Designing a minibinder against the toxin CcdB

The binder covers a surface of CcdB, a toxin from Rhodobacterales, made of a loop rich in hydrophobic side chains, neighbouring strands and one face of a helix. It is a 76-residue minibinder that meets this surface with its first two helices.

Target sequence: MVRQFDVYQLRSRAYVLVLRNDLLEEFPLIPVASLEPLDTPYAAIRGLQPEIELGDLRLRLAPHVLATALPSELDTHIGNVPEHRDAIVRAFDVLLAGV

Starting binder: SDEDEEKFKEIIKEILEILKEFVKEFDPKDGVAFAKLLLKLNRAVDKGDIEALERILERLKESDNFEEFLEFFENS

All structures, and all verdicts on whether binding rises, falls or holds, are computed rather than measured. Mutations are always in the binder, and each variant is built on and compared with the working design, the best so far.

1. Binder Leu16, Lys20 and Leu38 all touch target Phe27, and Lys20 forms a salt bridge with target Glu26. How should L16F/K20L/L38Q rank against the working design? Below it, by prediction. Gln38 hydrogen-bonds to the backbone of target Leu29 but leaves Phe27, and the salt bridge disappears. A polar amide probably suits this greasy patch poorly, though any of the mutations could contribute.

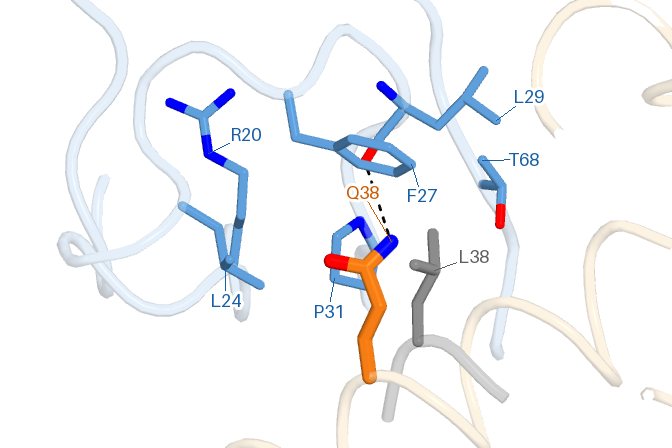
L38Q near target Phe27, Leu29 and Pro31, with the old side chain gray, the new one orange and target residues blue. In every panel, a dashed line is a polar contact in that particular model; a bond that most other predictions lack is treated as absent in the text.

2. Binder Ile12 touches target Leu23, while binder Leu39 and Arg43 meet target Phe92, the arginine also pairing with target Asp93. Does I12T/L39M/R43Y make the binder stickier? No, it is predicted to be about equally sticky. Thr12 loses Leu23, Met39 adds target Leu66 and Leu96, and Tyr43 hydrogen-bonds to Asp93. Gains and losses may cancel, and the working design stays.

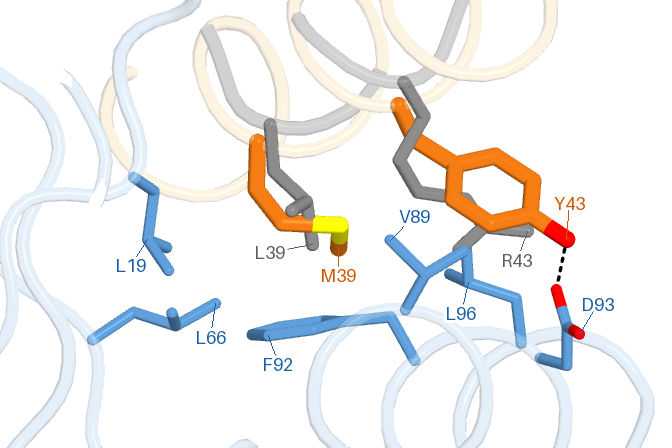
R43Y and L39M beside target Leu66, Phe92, Asp93 and Leu96.

3. Binder Arg43 and Lys47 both form salt bridges with target Asp93, and binder Ile12 rests on target Leu23. Would I12V/R43F/K47R make the binder better? Probably not; it looks worse. Arg47 keeps its bridge, but Phe43 touches only target Phe92 and Val12 loses Leu23. The lost contacts may go uncompensated here.

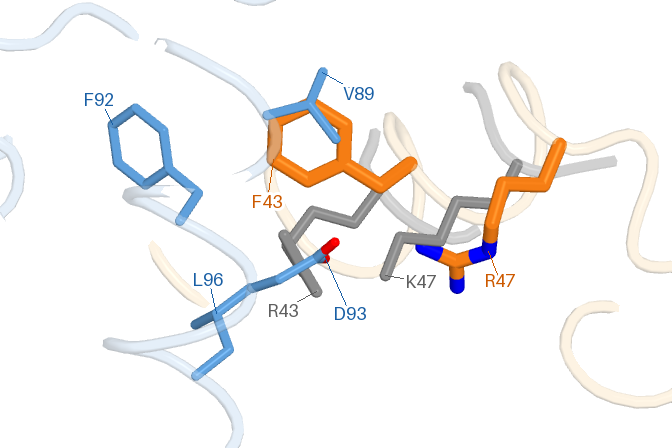
R43F and K47R beside target Val89, Phe92, Asp93 and Leu96.

4. Binder Phe8 only grazes target Leu23, whereas binder Arg43 and Lys47 pair with target Asp93. Where should F8L/R43K/K47Q rank? Below the working design in predicted binding. Lys43 keeps the salt bridge but gives up target Phe92 and Leu96, and neither Leu8 nor Gln47 holds a lasting contact. Thinner coverage of the target helix is a plausible cause.

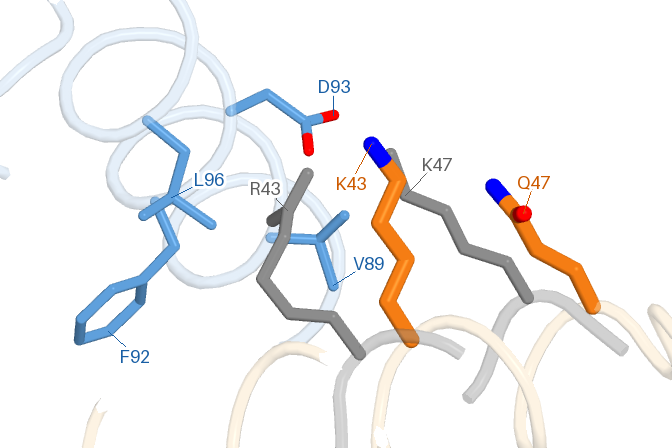
R43K and K47Q with target Phe92, Asp93 and Leu96.

5. Binder Leu39 and Leu41 lie against target Phe92 and Leu24 respectively, and binder Asp46 bonds with target Gln4, Asn21 and Arg85. Is the binder stickier with L39D/L41M/D46N? No, it is predicted to be far less sticky. No reliable bound arrangement emerges, so the new contacts are unknown. Burying a charge at position 39 is one suspect.

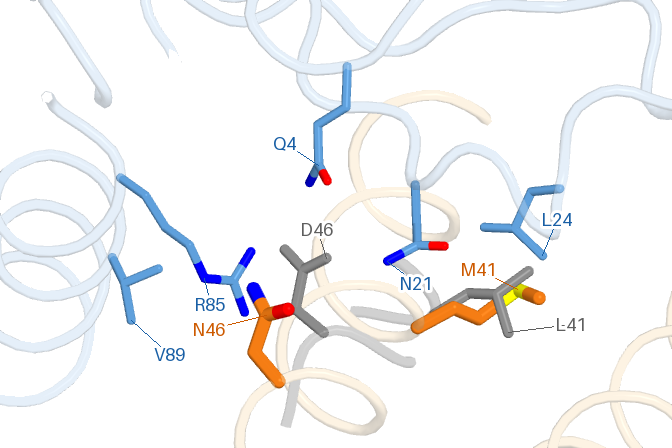
D46N and L41M laid onto the earlier design's pose, near target Gln4, Asn21, Leu24 and Arg85.

6. Binder Phe26, in a loop, has no lasting target contact, while binder Asn42 hydrogen-bonds to the backbone of target Leu19 and Asn21. Would F26Y/N42S improve the binder? Probably, yes, and this variant becomes the working design. Tyr26 touches target Leu29 and hydrogen-bonds to target Thr68, while the smaller Ser42 keeps the backbone bonds. The added hydroxyl at 26 or an easier fit at 42 could explain the gain.

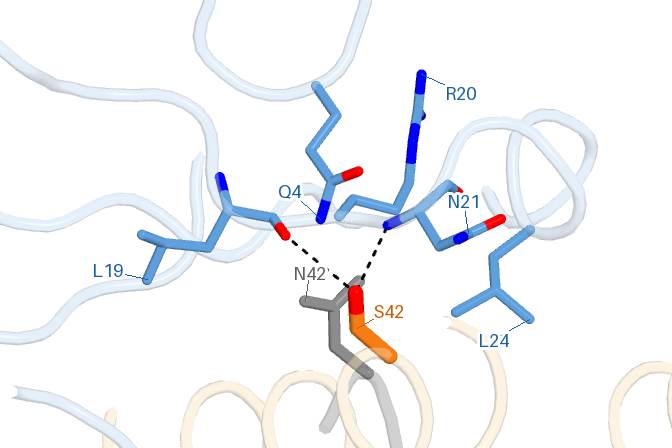
N42S beside target Leu19, Arg20 and Asn21.

7. Binder Leu38 nestles among target Phe27, Leu29 and Pro31, binder Lys40 touches target Leu96, and binder Asp46 hydrogen-bonds to target Gln4 and Asn21. How should L38Y/K40V/D46L rank? Far below the working design, by prediction. Tyr38 reaches the backbone of target Leu19 and Asn21, but Val40 loses contact and Leu46 cannot make side-chain hydrogen bonds. Those losses, perhaps with crowding at 38, seem to outweigh the gains.

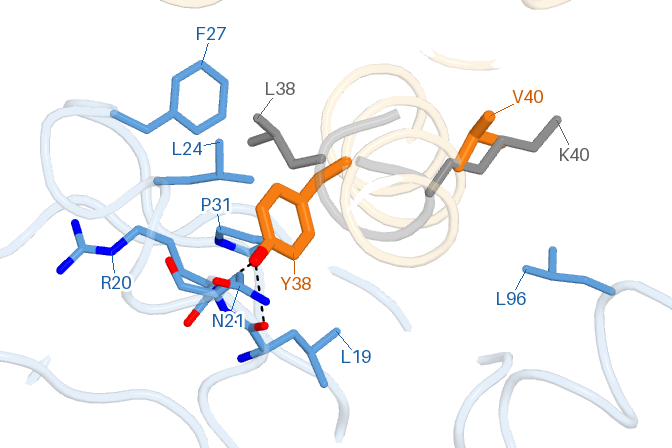
L38Y and K40V with target Leu19, Asn21, Phe27, Pro31 and Leu96.

8. Binder Leu16 and Leu41 both touch target Leu24, and binder Ala35 sits against target Leu66 and Ala67. Does L16Y/A35F/L41V make the binder stickier? No, predicted binding is much weaker. The binder cannot be placed with confidence, so contacts offer no explanation. A phenyl ring may be too large where alanine meets the target strand.

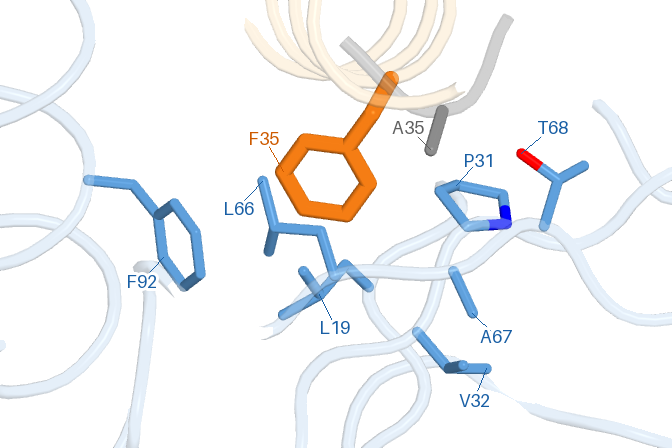
A35F among target Pro31, Leu66, Ala67 and Phe92.

9. Binder Ser42 bonds to the backbone of target Leu19 and Asn21, binder Arg43 pairs with target Asp93, and binder Val45 touches target Asn21, Leu23 and Leu24. Would S42L/R43Y/V45L be an improvement? Probably not; it looks far worse. The modelled complex is too uncertain to read. Since Tyr43 was tolerated in variant 2, suspicion falls on the leucines, which add bulk and remove serine's hydroxyl.

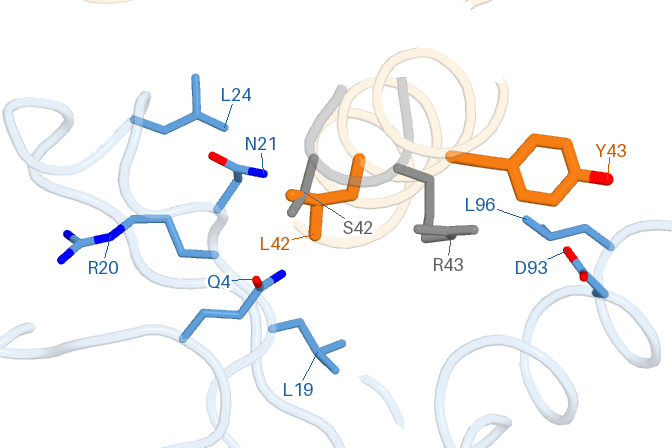
S42L and R43Y near target Leu19, Asn21, Asp93 and Leu96.

10. Binder Leu16 and Leu38 share target Phe27, and Leu38 also reaches target Leu29 and Pro31. Where does L16I/L38V belong in the ranking? Below the working design, as computed. Ile16 loses Phe27, Val38 loses Leu29, and binder Tyr26 loses its bond to target Thr68. Both replacements are hydrophobic, which suggests that leucine's shape and reach matter too.

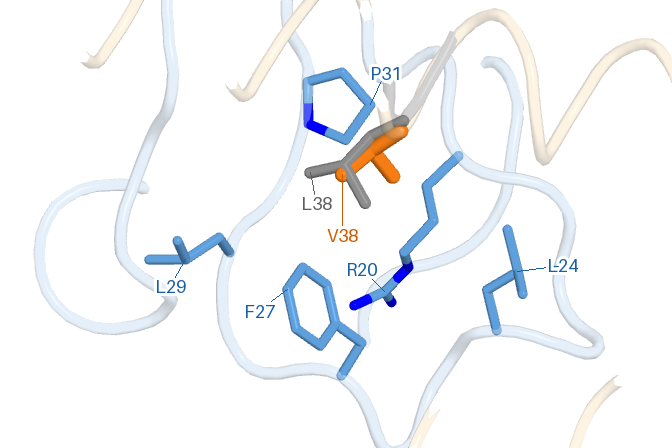
L38V beside target Phe27, Leu29 and Pro31.

11. Binder Ala35 touches target Leu66 and Ala67, and binder Asp46 bonds to target Gln4 and Asn21. Does A35P/D46N give a stickier binder? No, it is expected to be less sticky. Pro35 keeps alanine's contacts, but Asn46 bonds only to Asn21. Binder Lys29 gains a salt bridge with target Glu73, while binder Tyr26 lets go of target Leu29 and Thr68, possibly a poor trade.

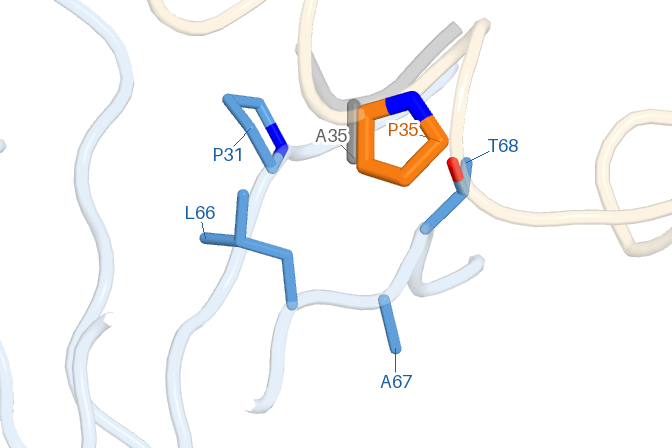
A35P beside target Pro31, Leu66, Ala67 and Thr68.

12. Binder Leu38 meets target Phe27, Leu29 and Pro31, and binder Leu39 meets target Leu19, Leu66, Phe92 and Leu96. Would L38F/L39F make the binder better? Probably not; it looks much worse. Phe38 gains target Arg20 and Leu24 but loses Leu29, Phe39 loses Leu66, and binder Tyr26 and Ser42 lose hydrogen bonding. The rings may push the interface out of alignment.

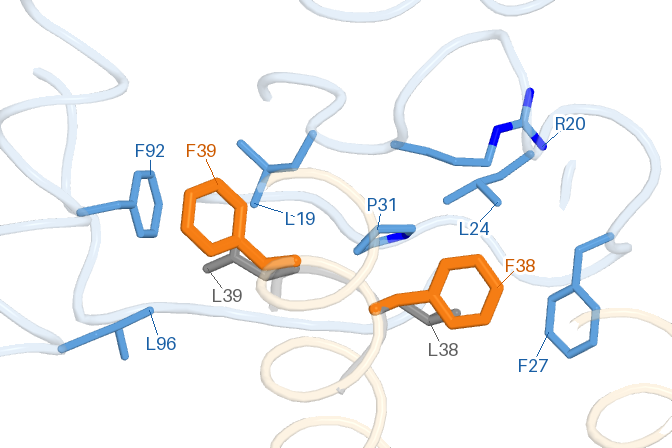
L38F and L39F among target Leu19, Leu24, Phe27 and Phe92.

13. Binder Ala35 faces target Leu66 and Ala67, and binder Val45 faces target Asn21, Leu23 and Leu24. How should A35V/V45I rank? Far below the working design in predicted binding. Both new residues keep the same partners, while binder Lys20, Leu38 and Leu39 shed contacts. Extra bulk may wedge the surfaces apart, though the contacts hardly explain so large a drop.

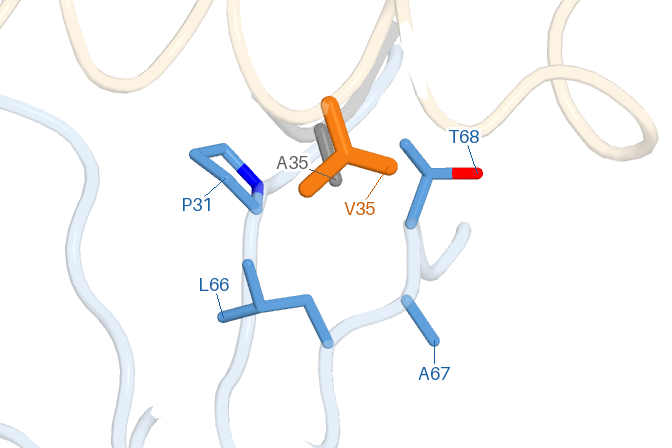
A35V with target Pro31, Leu66, Ala67 and Thr68.

14. Binder Phe8 brushes target Leu23, while binder Arg43 touches target Val89 and Leu96 and pairs with Asp93, close to the target's positive Arg85. Does F8M/R43F make the binder stickier? No, predicted binding is about the same, so the working design stays. Met8 has no stable contact, and Phe43 lies against target Val89 and Phe92. Hydrophobic contact and relief from charge repulsion may offset the lost salt bridge.

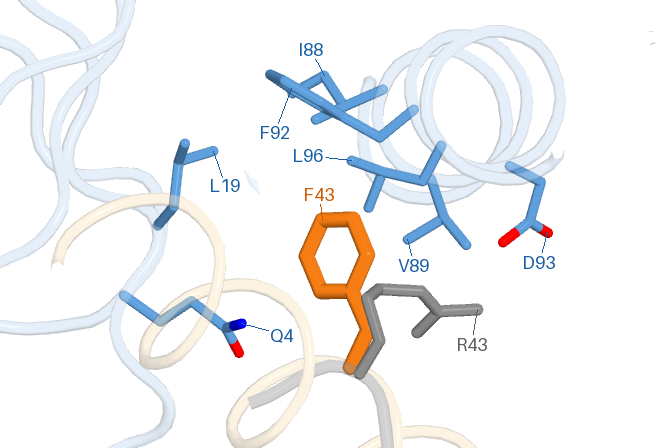
R43F near target Val89, Phe92, Asp93 and Leu96.

15. Binder Ile12 skims target Leu23 and Leu24, binder Leu19 touches target Phe27, and binder Ala35 meets target Leu66 and Ala67. Would I12T/L19I/A35W help? Probably not; it looks far worse. Trp35 spreads across target Leu19, Pro31, Thr68 and Phe92 and bonds to the target backbone, yet binder Lys20, Val23 and Tyr26 lose contacts. A large ring can gather contacts of its own while, perhaps, displacing others.

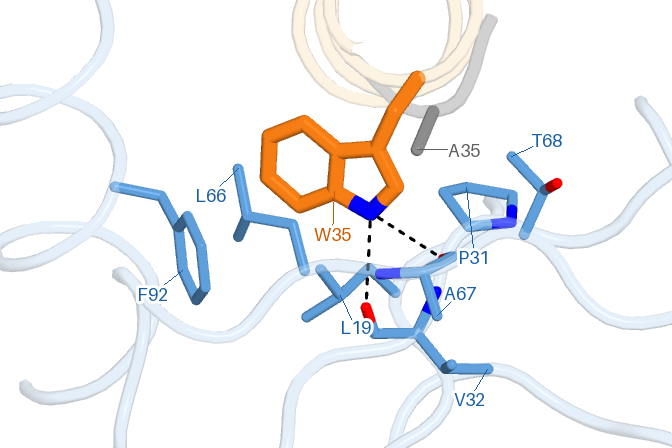
A35W among target Pro31, Val32, Leu66, Ala67 and Phe92.

16. Binder Ala35 rests on target Leu66 and Ala67, binder Arg43 pairs with target Asp93, and binder Asp46 bonds to target Gln4 and Asn21. How should A35P/R43F/D46N rank? Above the working design, by prediction, and it is carried forward. Pro35 touches target Pro31 and Ala67, Phe43 meets target Val89 and Phe92, and Asn46 keeps aspartate's bonds and adds a backbone hydrogen bond with target Arg85. Only R43F separates this from variant 11, so it helps in this setting, although variants 3 and 14 show no gain with it. Perhaps the opposite charges at 43 and 46 are best removed together.

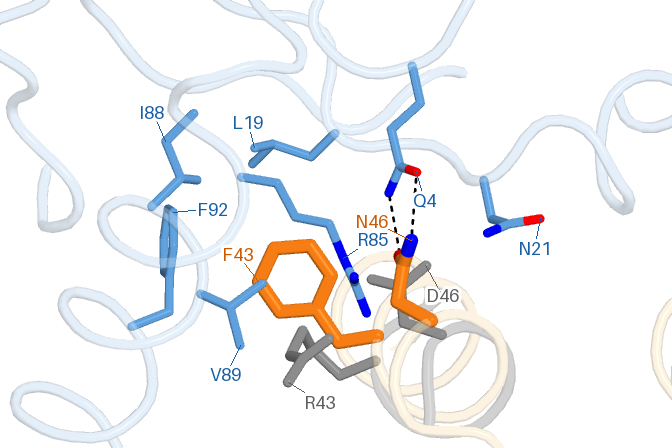
R43F and D46N with target Gln4, Asn21, Arg85, Val89 and Phe92.

The best design overall is variant 16, which carries F26Y/A35P/N42S/R43F/D46N and is predicted to bind far better than the start, with a confidently modelled interface.

Final binder: SDEDEEKFKEIIKEILEILKEFVKEYDPKDGVAFPKLLLKLSFAVNKGDIEALERILERLKESDNFEEFLEFFENS

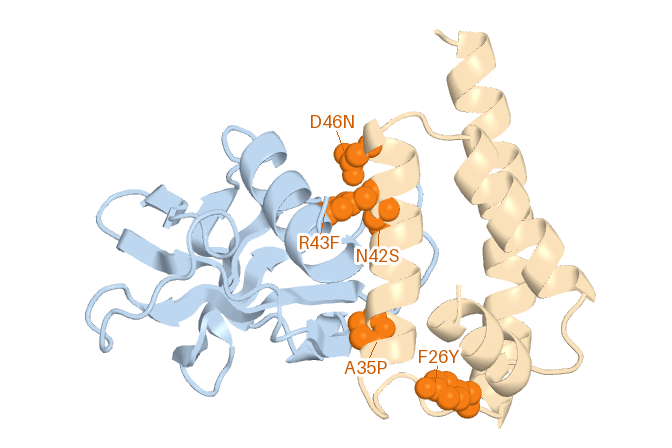
The whole final complex, with the target pale blue, the binder pale orange and side chains that differ from the start as orange spheres.

The predictions favor a binder that covers the target's hydrophobic surface with closely fitting side chains. Binder Leu16, Leu19, Phe34 and Leu38 surround target Phe27, binder Leu41 and Val45 cover target Leu24 and Leu23, and binder Leu39 spans target Leu19, Leu66 and Phe92. Leucine looks best at 38, since every variant replacing it fares worse, though always alongside other mutations. Methionine appears tolerable at 39.

The polar patch around target Gln4 and Asn21 favors compact hydrogen-bonding partners, here binder Ser42 and Asn46. Combinations matter: Ser42 arrives with binder Tyr26, and binder Pro35 and Asn46 come out ahead only with Phe43 against the target helix.

The predictions argue against valine or aromatic rings at binder position 35, a charge or ring at 39, larger hydrophobic side chains at 42 and 45, and leucine at 46. Each warning rests on variants with several mutations, but together they suggest that fit counts for more than added bulk on this surface.